Scientist: An aspartate sits beside a hydrophobic stretch of our target, a Bacillota diguanylate cyclase and metal dependent phosphohydrolase. The target sequence is: MLLVNLYNVAKCVLAHHEKYDGTGHPLGLKGKEIPVIARIINVADSYDVMTHDRVYKKAIKKDDAIRELKRCSGSQFDPDIVEHFIKHIK

The starting minibinder, with 82 residues, is: MPNYSDKEWVRIAIRLARNSRMAIRIGERMLREEKAKKHPDREFIREFERELRQLKEILRVYDENGPSPEIAKKMLAMLANI

Predicted structure:
């Protein structure tokens, strides 16, 4: 349900060393039923994870992170959110 | 709540605030675009404005208090209620 998804997004940010290995689950075919803010946070956090150094993983460059967001657009991420996000960070 | 060290909780608060600022900036742009349409989706606008207000309140808590284990836990609880 949508409330669970917002909680899960917050948990993913918290638990990046447990399940946050870049395998964020797609929001499913009912992605638009999920609050827009949760869809935005999902993209923003994925970008943050890719572009910041972590204990066990080096940051990738901005252009490589953008390519990955585009690759997952329509599957893991809402395409409209990815488009807006990329415009913002360019 | 997970049993993280204070240092881990501080990092979580910082990360939550950073993602929240980004989400607000993007969300406000999306709202402006929707409001400019010939036939804006008023239900979407109403609900999304509510979500953004709640996220801004989360950031206000962070900005007023700074990162700490207490603030990280409060921000998460607030996120869970959006």

Colleague: Every structure and outcome here is computed, and none is measured. Each trial edits the template, meaning the best binder so far, and only improvements carry forward.

Scientist: If we change Arg15 to His in helix 1, does binding suffer?

Colleague: Yes, predicted binding suffers. Arginine forms a salt bridge with target Asp45 and hydrogen-bonds to Val13's backbone. Histidine instead hydrogen-bonds to target Asp45 and Asp48, and the pose shifts. Being mostly neutral, it may suit this acidic patch less well in this template.

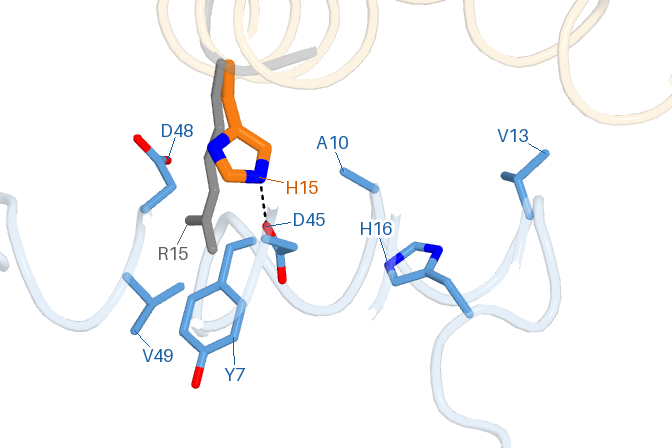
Arg15 to His, with the old side chain gray, the new one orange, and target residues including Val13, Asp45 and Asp48 blue. Dashes in these pictures mark polar contacts in a single prediction; the description keeps to bonds found in a majority of the models.

Scientist: What follows from Tyr4 to Phe, Leu16 to Ile and Leu79 to Ile together?

Colleague: Modelled binding weakens. Position 4 loses target Leu14 and His17, position 16 loses target Val13, and Ile79 meets target Cys12 in a shifted pose. No single edit can be blamed.

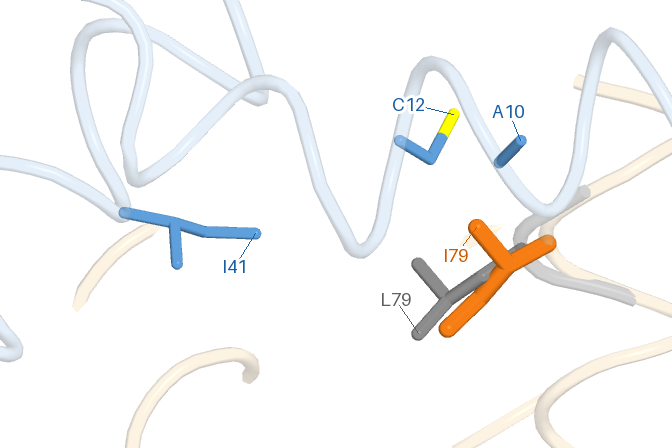
Leu79 to Ile near target Ala10, Cys12 and Ile41.

Scientist: Does Arg15 to Phe strengthen binding?

Colleague: No, predicted binding gets far weaker, and the binder cannot be placed reliably. A rigid, nonpolar ring probably fits poorly where arginine pairs with target Asp45.

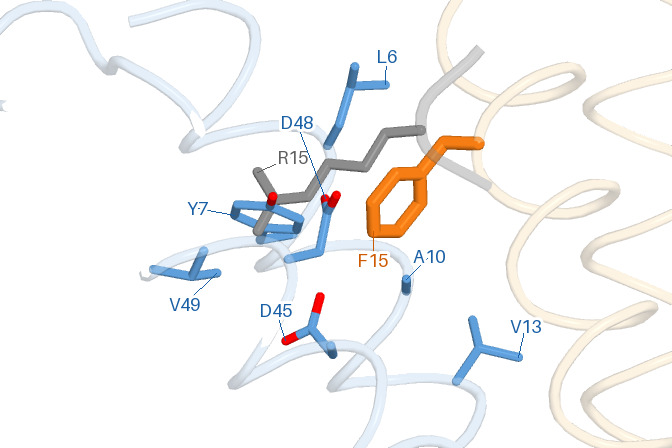
Arg15 to Phe near target Val13, Asp45 and Asp48.

Scientist: Would Arg25 to Ala, Ile26 to Val and Leu76 to Tyr hurt binding?

Colleague: No, computed binding improves, and all three enter the template. Ala25 largely withdraws from target His88, while Val26 keeps target Ile40, Phe85 and His88 and adds His84. In helix 3, Tyr76 reaches target Ala10 and Leu14, where leucine has no lasting contact. That extra coverage may help, but the edits are not separated.

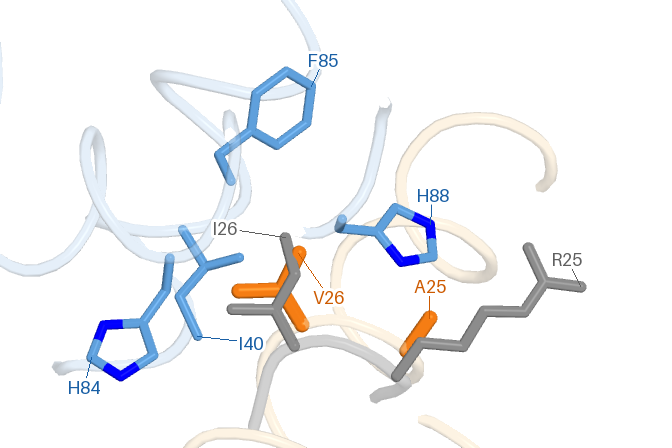
Ile26 to Val and Arg25 to Ala near target Ile40, His84, Phe85 and His88.

Scientist: What does Glu51 to Gln do in helix 2?

Colleague: Predicted binding strengthens, so Gln51 stays. Both residues lie against target Ile37, but in this template only glutamine hydrogen-bonds to its backbone. A neutral amide plausibly suits that hydrophobic neighbourhood better than a charge.

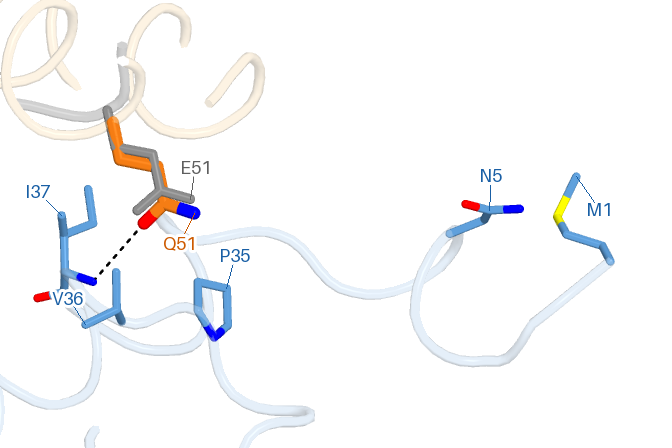
Glu51 to Gln near target Pro35, Val36 and Ile37.

Scientist: Does Arg15 to His help on this template?

Colleague: No, modelled binding weakens. The salt bridge to target Asp45 disappears, and histidine only grazes target Asp48, apparently too little to compensate.

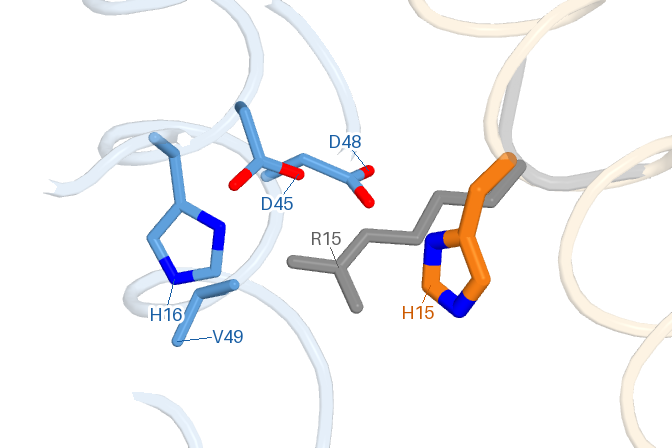
Arg15 to His near target Asp45 and Asp48.

Scientist: With Glu33 to Asp, Phe48 to Lys and Ile82 to Tyr, does binding suffer?

Colleague: Yes, severely in the prediction, which yields no dependable arrangement. In the template, Glu33 bonds with target His84 and Lys87, Phe48 covers target Val36 and Ile40, and Ile82 skims target Val9. Shortening the acid or putting charge on the hydrophobic patch could each contribute.

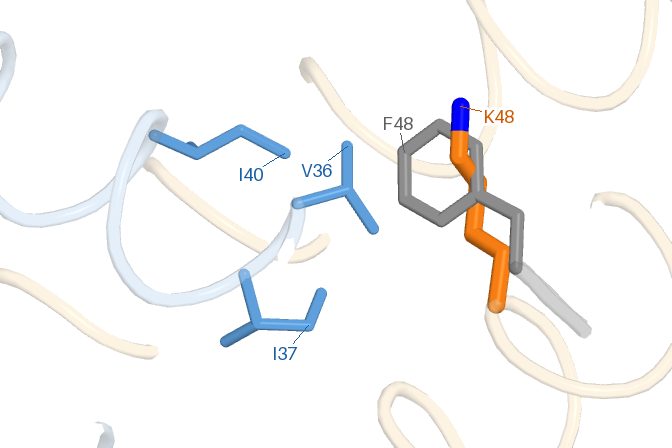
Phe48 to Lys near target Val36, Ile37 and Ile40.

Scientist: What consequence does Gln51 to Lys have?

Colleague: Computed binding becomes much weaker. Lysine still touches target Ile37 but loses the backbone hydrogen bond, again suggesting that charge is unwelcome here.

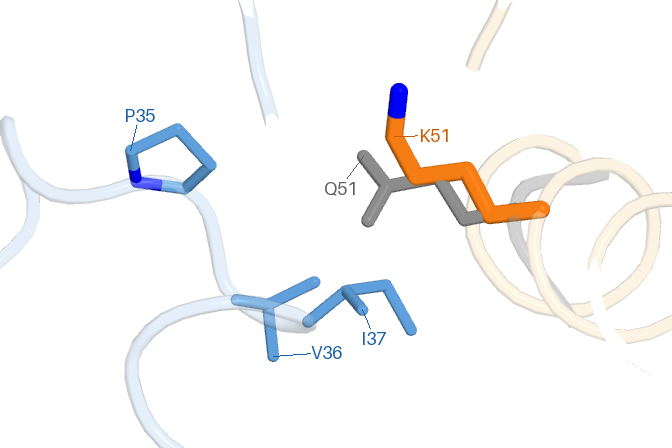
Gln51 to Lys near target Pro35, Val36 and Ile37.

Scientist: Does Leu52 to Lys, next door, strengthen binding?

Colleague: No, predicted binding drops. Leucine rests against target Ile37, whereas lysine finds no stable partner, probably preferring water to that nonpolar surface.

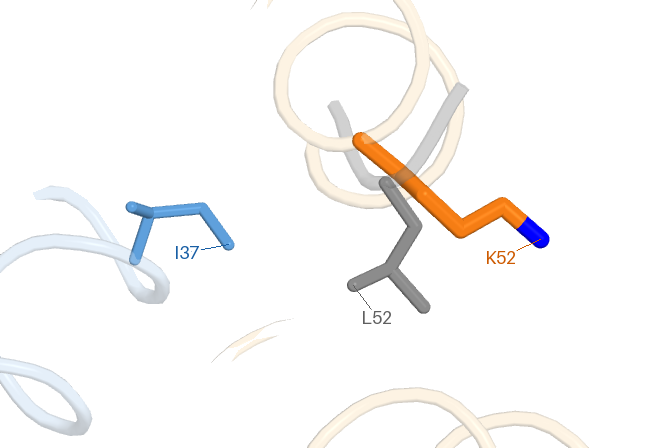
Leu52 to Lys near target Ile37.

Scientist: Would Phe48 to Glu cost us binding?

Colleague: Yes, binding is expected to suffer. Glutamate keeps target Val36 but loses Ile40, so the broad hydrophobic ring seems the better cover.

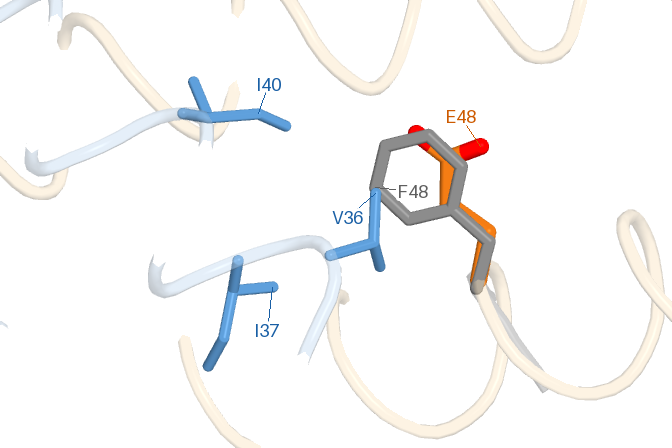
Phe48 to Glu near target Val36, Ile37 and Ile40.

Scientist: What happens with Asn19 to Ile in helix 1?

Colleague: Predicted binding strengthens, and Ile19 joins the template. It trades a hydrogen bond to target Asp45 for packing across Ala44, Asp45 and Asp48. Binder Arg15 gains a salt bridge to target Asp48, and binder Arg18 a hydrogen bond to target His52. The closer fit seems to outweigh some packing lost elsewhere.

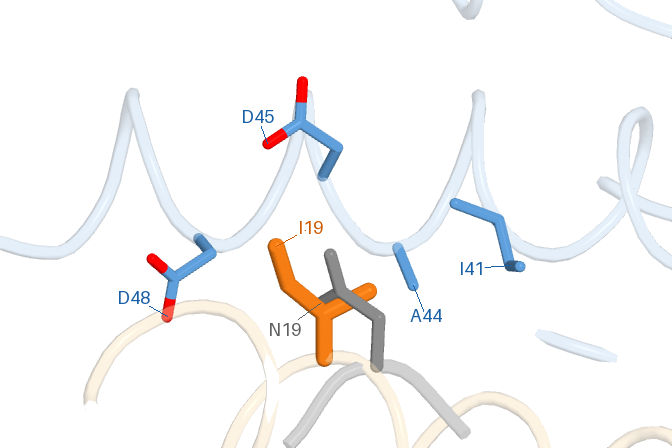
Asn19 to Ile near target Ala44, Asp45 and Asp48.

Scientist: Does Phe44 to Tyr in helix 2 improve binding?

Colleague: No, modelled binding stays about the same. Either ring leans on target Val36, and the hydroxyl adds no evident contact.

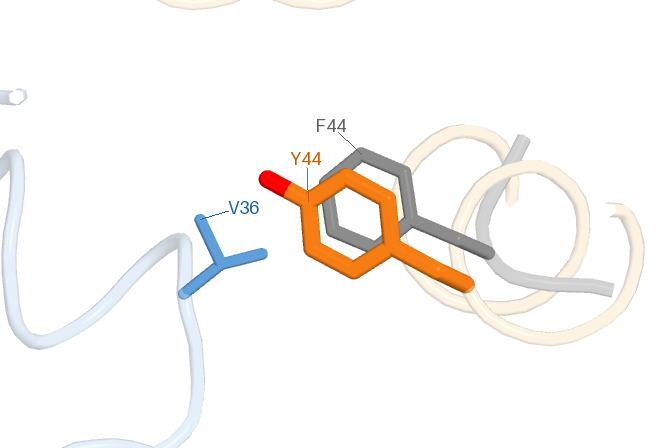
Phe44 to Tyr near target Val36.

Scientist: Would Lys37 to Arg harm binding?

Colleague: No, it is predicted to hold steady. Neither side chain engages the target consistently from this binder loop.

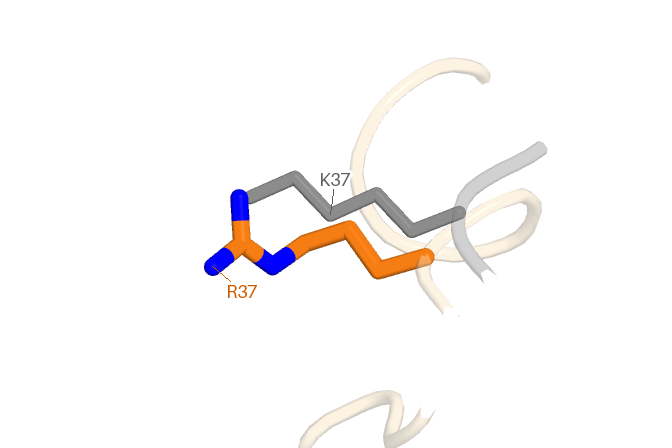
Lys37 to Arg, with no target residue close enough to draw.

Scientist: What about Ile82 to Leu, at the binder's tail?

Colleague: Computed binding is essentially unchanged. Isoleucine only brushes target Ile37 and leucine makes no lasting contact, so little seems at stake.

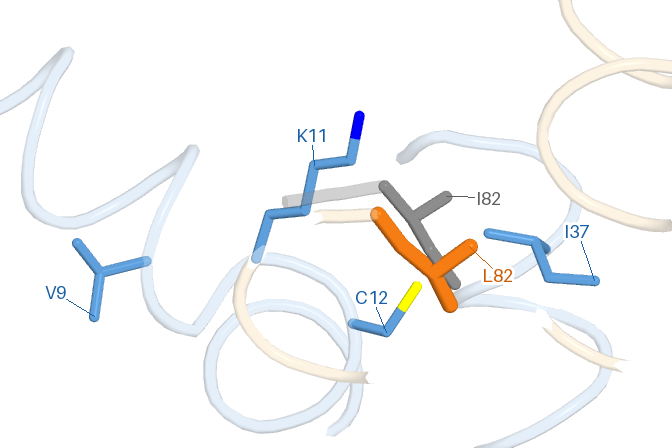
Ile82 to Leu near target Val9, Cys12 and Ile37.

Scientist: Does Arg15 to Ala strengthen binding?

Colleague: No, predicted binding stays about level. The salt bridges to target Asp45 and Asp48 vanish, but the pose shifts, bringing Ala15 to target Leu6 and binder Ile12 to target Asn5. Those contacts may compensate, and arginine appears dispensable in this template.

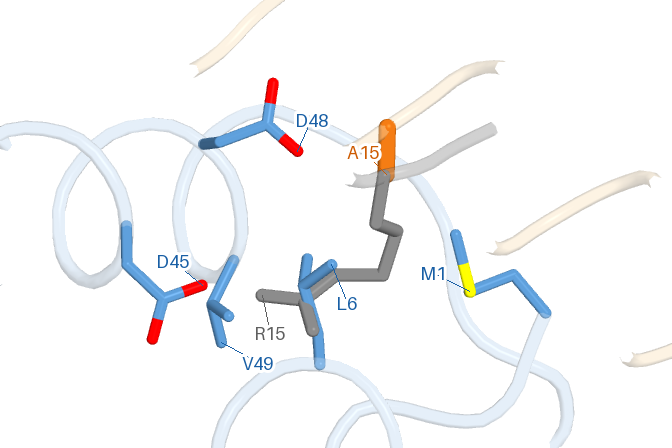
Arg15 to Ala near target Leu6, Asp45 and Asp48.

Scientist: If we combine Arg15 to Phe, Ile19 to Asn and Ala80 to Met, does binding suffer?

Colleague: Yes, predicted binding falls sharply, with no trustworthy placement. The edits remove arginine's pairing with the target aspartates, undo the Ile19 gain and add bulk near target Ala10. Their individual shares are unknown.

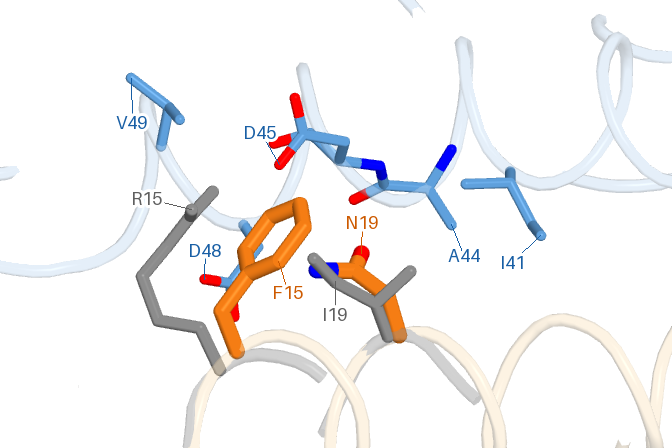
Arg15 to Phe and Ile19 to Asn, laid onto the template's pose near target Ala44, Asp45 and Asp48.

Scientist: What comes of Ile12 to Glu, Arg15 to His and Gln51 to His?

Colleague: Modelled binding hardly changes. Position 12 stays off the target, His15 replaces salt bridges with hydrogen bonds and packing at target Asp45 and Asp48, and His51 touches target Ile37 without the backbone bond. The contacts don't fully explain why His15 is tolerated here.

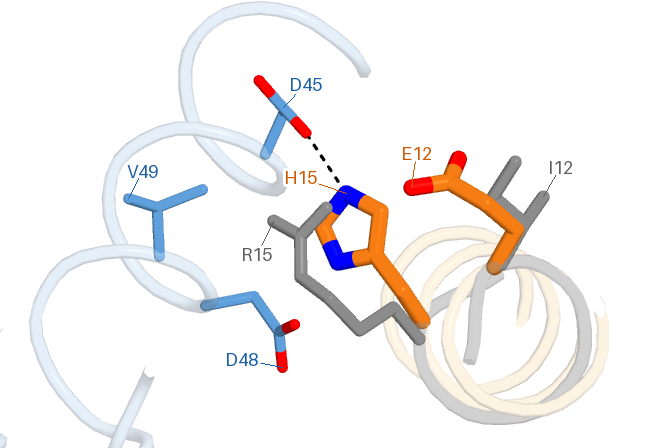
Arg15 to His and Ile12 to Glu, with target Asp45, Asp48 and Val49.

Scientist: Does Val26 to Lys improve binding?

Colleague: No, computed binding is far weaker, and no convincing complex emerges. Valine nestles among target Ile40, His84, Phe85 and His88, where lysine would probably bury an unpaired charge.

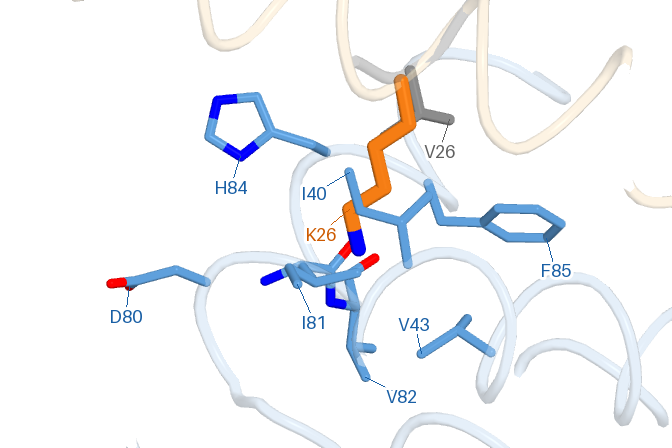
Val26 to Lys, laid onto the template's pose near target Ile40, His84 and Phe85.

Scientist: Would Ile19 to His hurt binding?

Colleague: Yes, the predicted loss is large. Histidine touches target Asp45 and hydrogen-bonds to Asp48, but leaves Ala44. Binder Arg15 loses its bridge to target Asp48, and binder Arg18 loses target His52. As with asparagine, a hydrogen bond seems a poor substitute for isoleucine's fit.

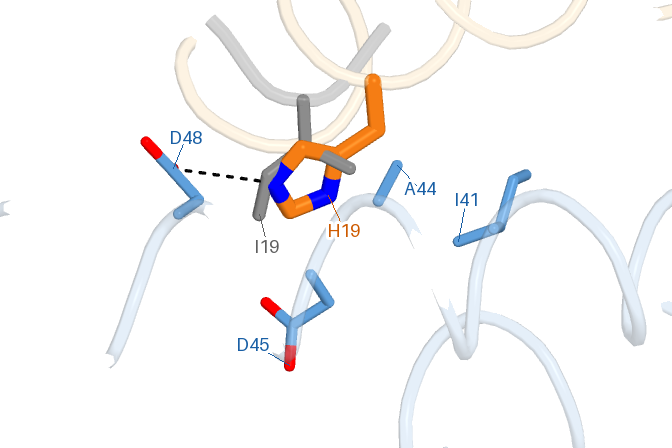
Ile19 to His near target Ala44, Asp45 and Asp48.

Scientist: Which design is best overall?

Colleague: The template carrying Asn19 to Ile, Arg25 to Ala, Ile26 to Val, Glu51 to Gln and Leu76 to Tyr, which is predicted to bind far better than the start. Its sequence is: MPNYSDKEWVRIAIRLARISRMAIAVGERMLREEKAKKHPDREFIREFERQLRQLKEILRVYDENGPSPEIAKKMYAMLANI

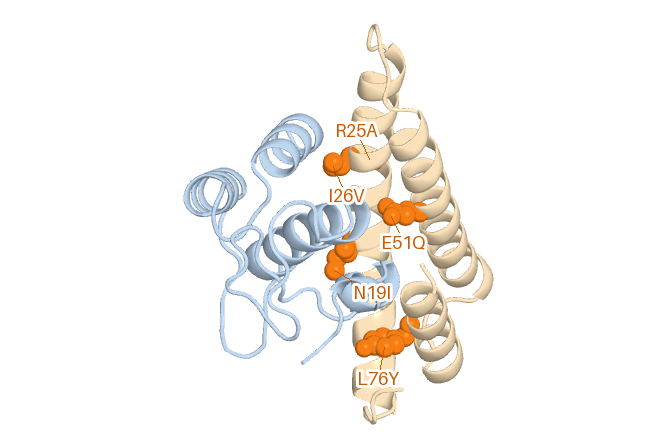
The final complex, with the target pale blue, the binder pale orange and side chains that differ from the start as orange spheres.

Scientist: So what does this target want from a binder?

Colleague: The predictions favor a nonpolar face on helix 1, with Ile19 against target Ala44 and the aspartates, and Met22, Val26 and Met30 over the surface around target Ile40 and Phe85. On helix 2, they favor aromatic rings at 44 and 48, neutral Gln51 and hydrophobic Leu52 near target Val36 and Ile37. Binder Tyr76 and Leu79 extend the packing to target Leu14 and Val13, though neither is tested alone.

Polar contacts complete the interface: binder Arg15 and Arg18 meet the target's acidic patch, and binder Glu33 meets target His84. Position 15 tolerates alanine in the final template, but histidine depends on context and phenylalanine is best avoided. The predictions also argue against charge at binder positions 26, 48, 51 and 52, and against trading Ile19's packing for a hydrogen bond.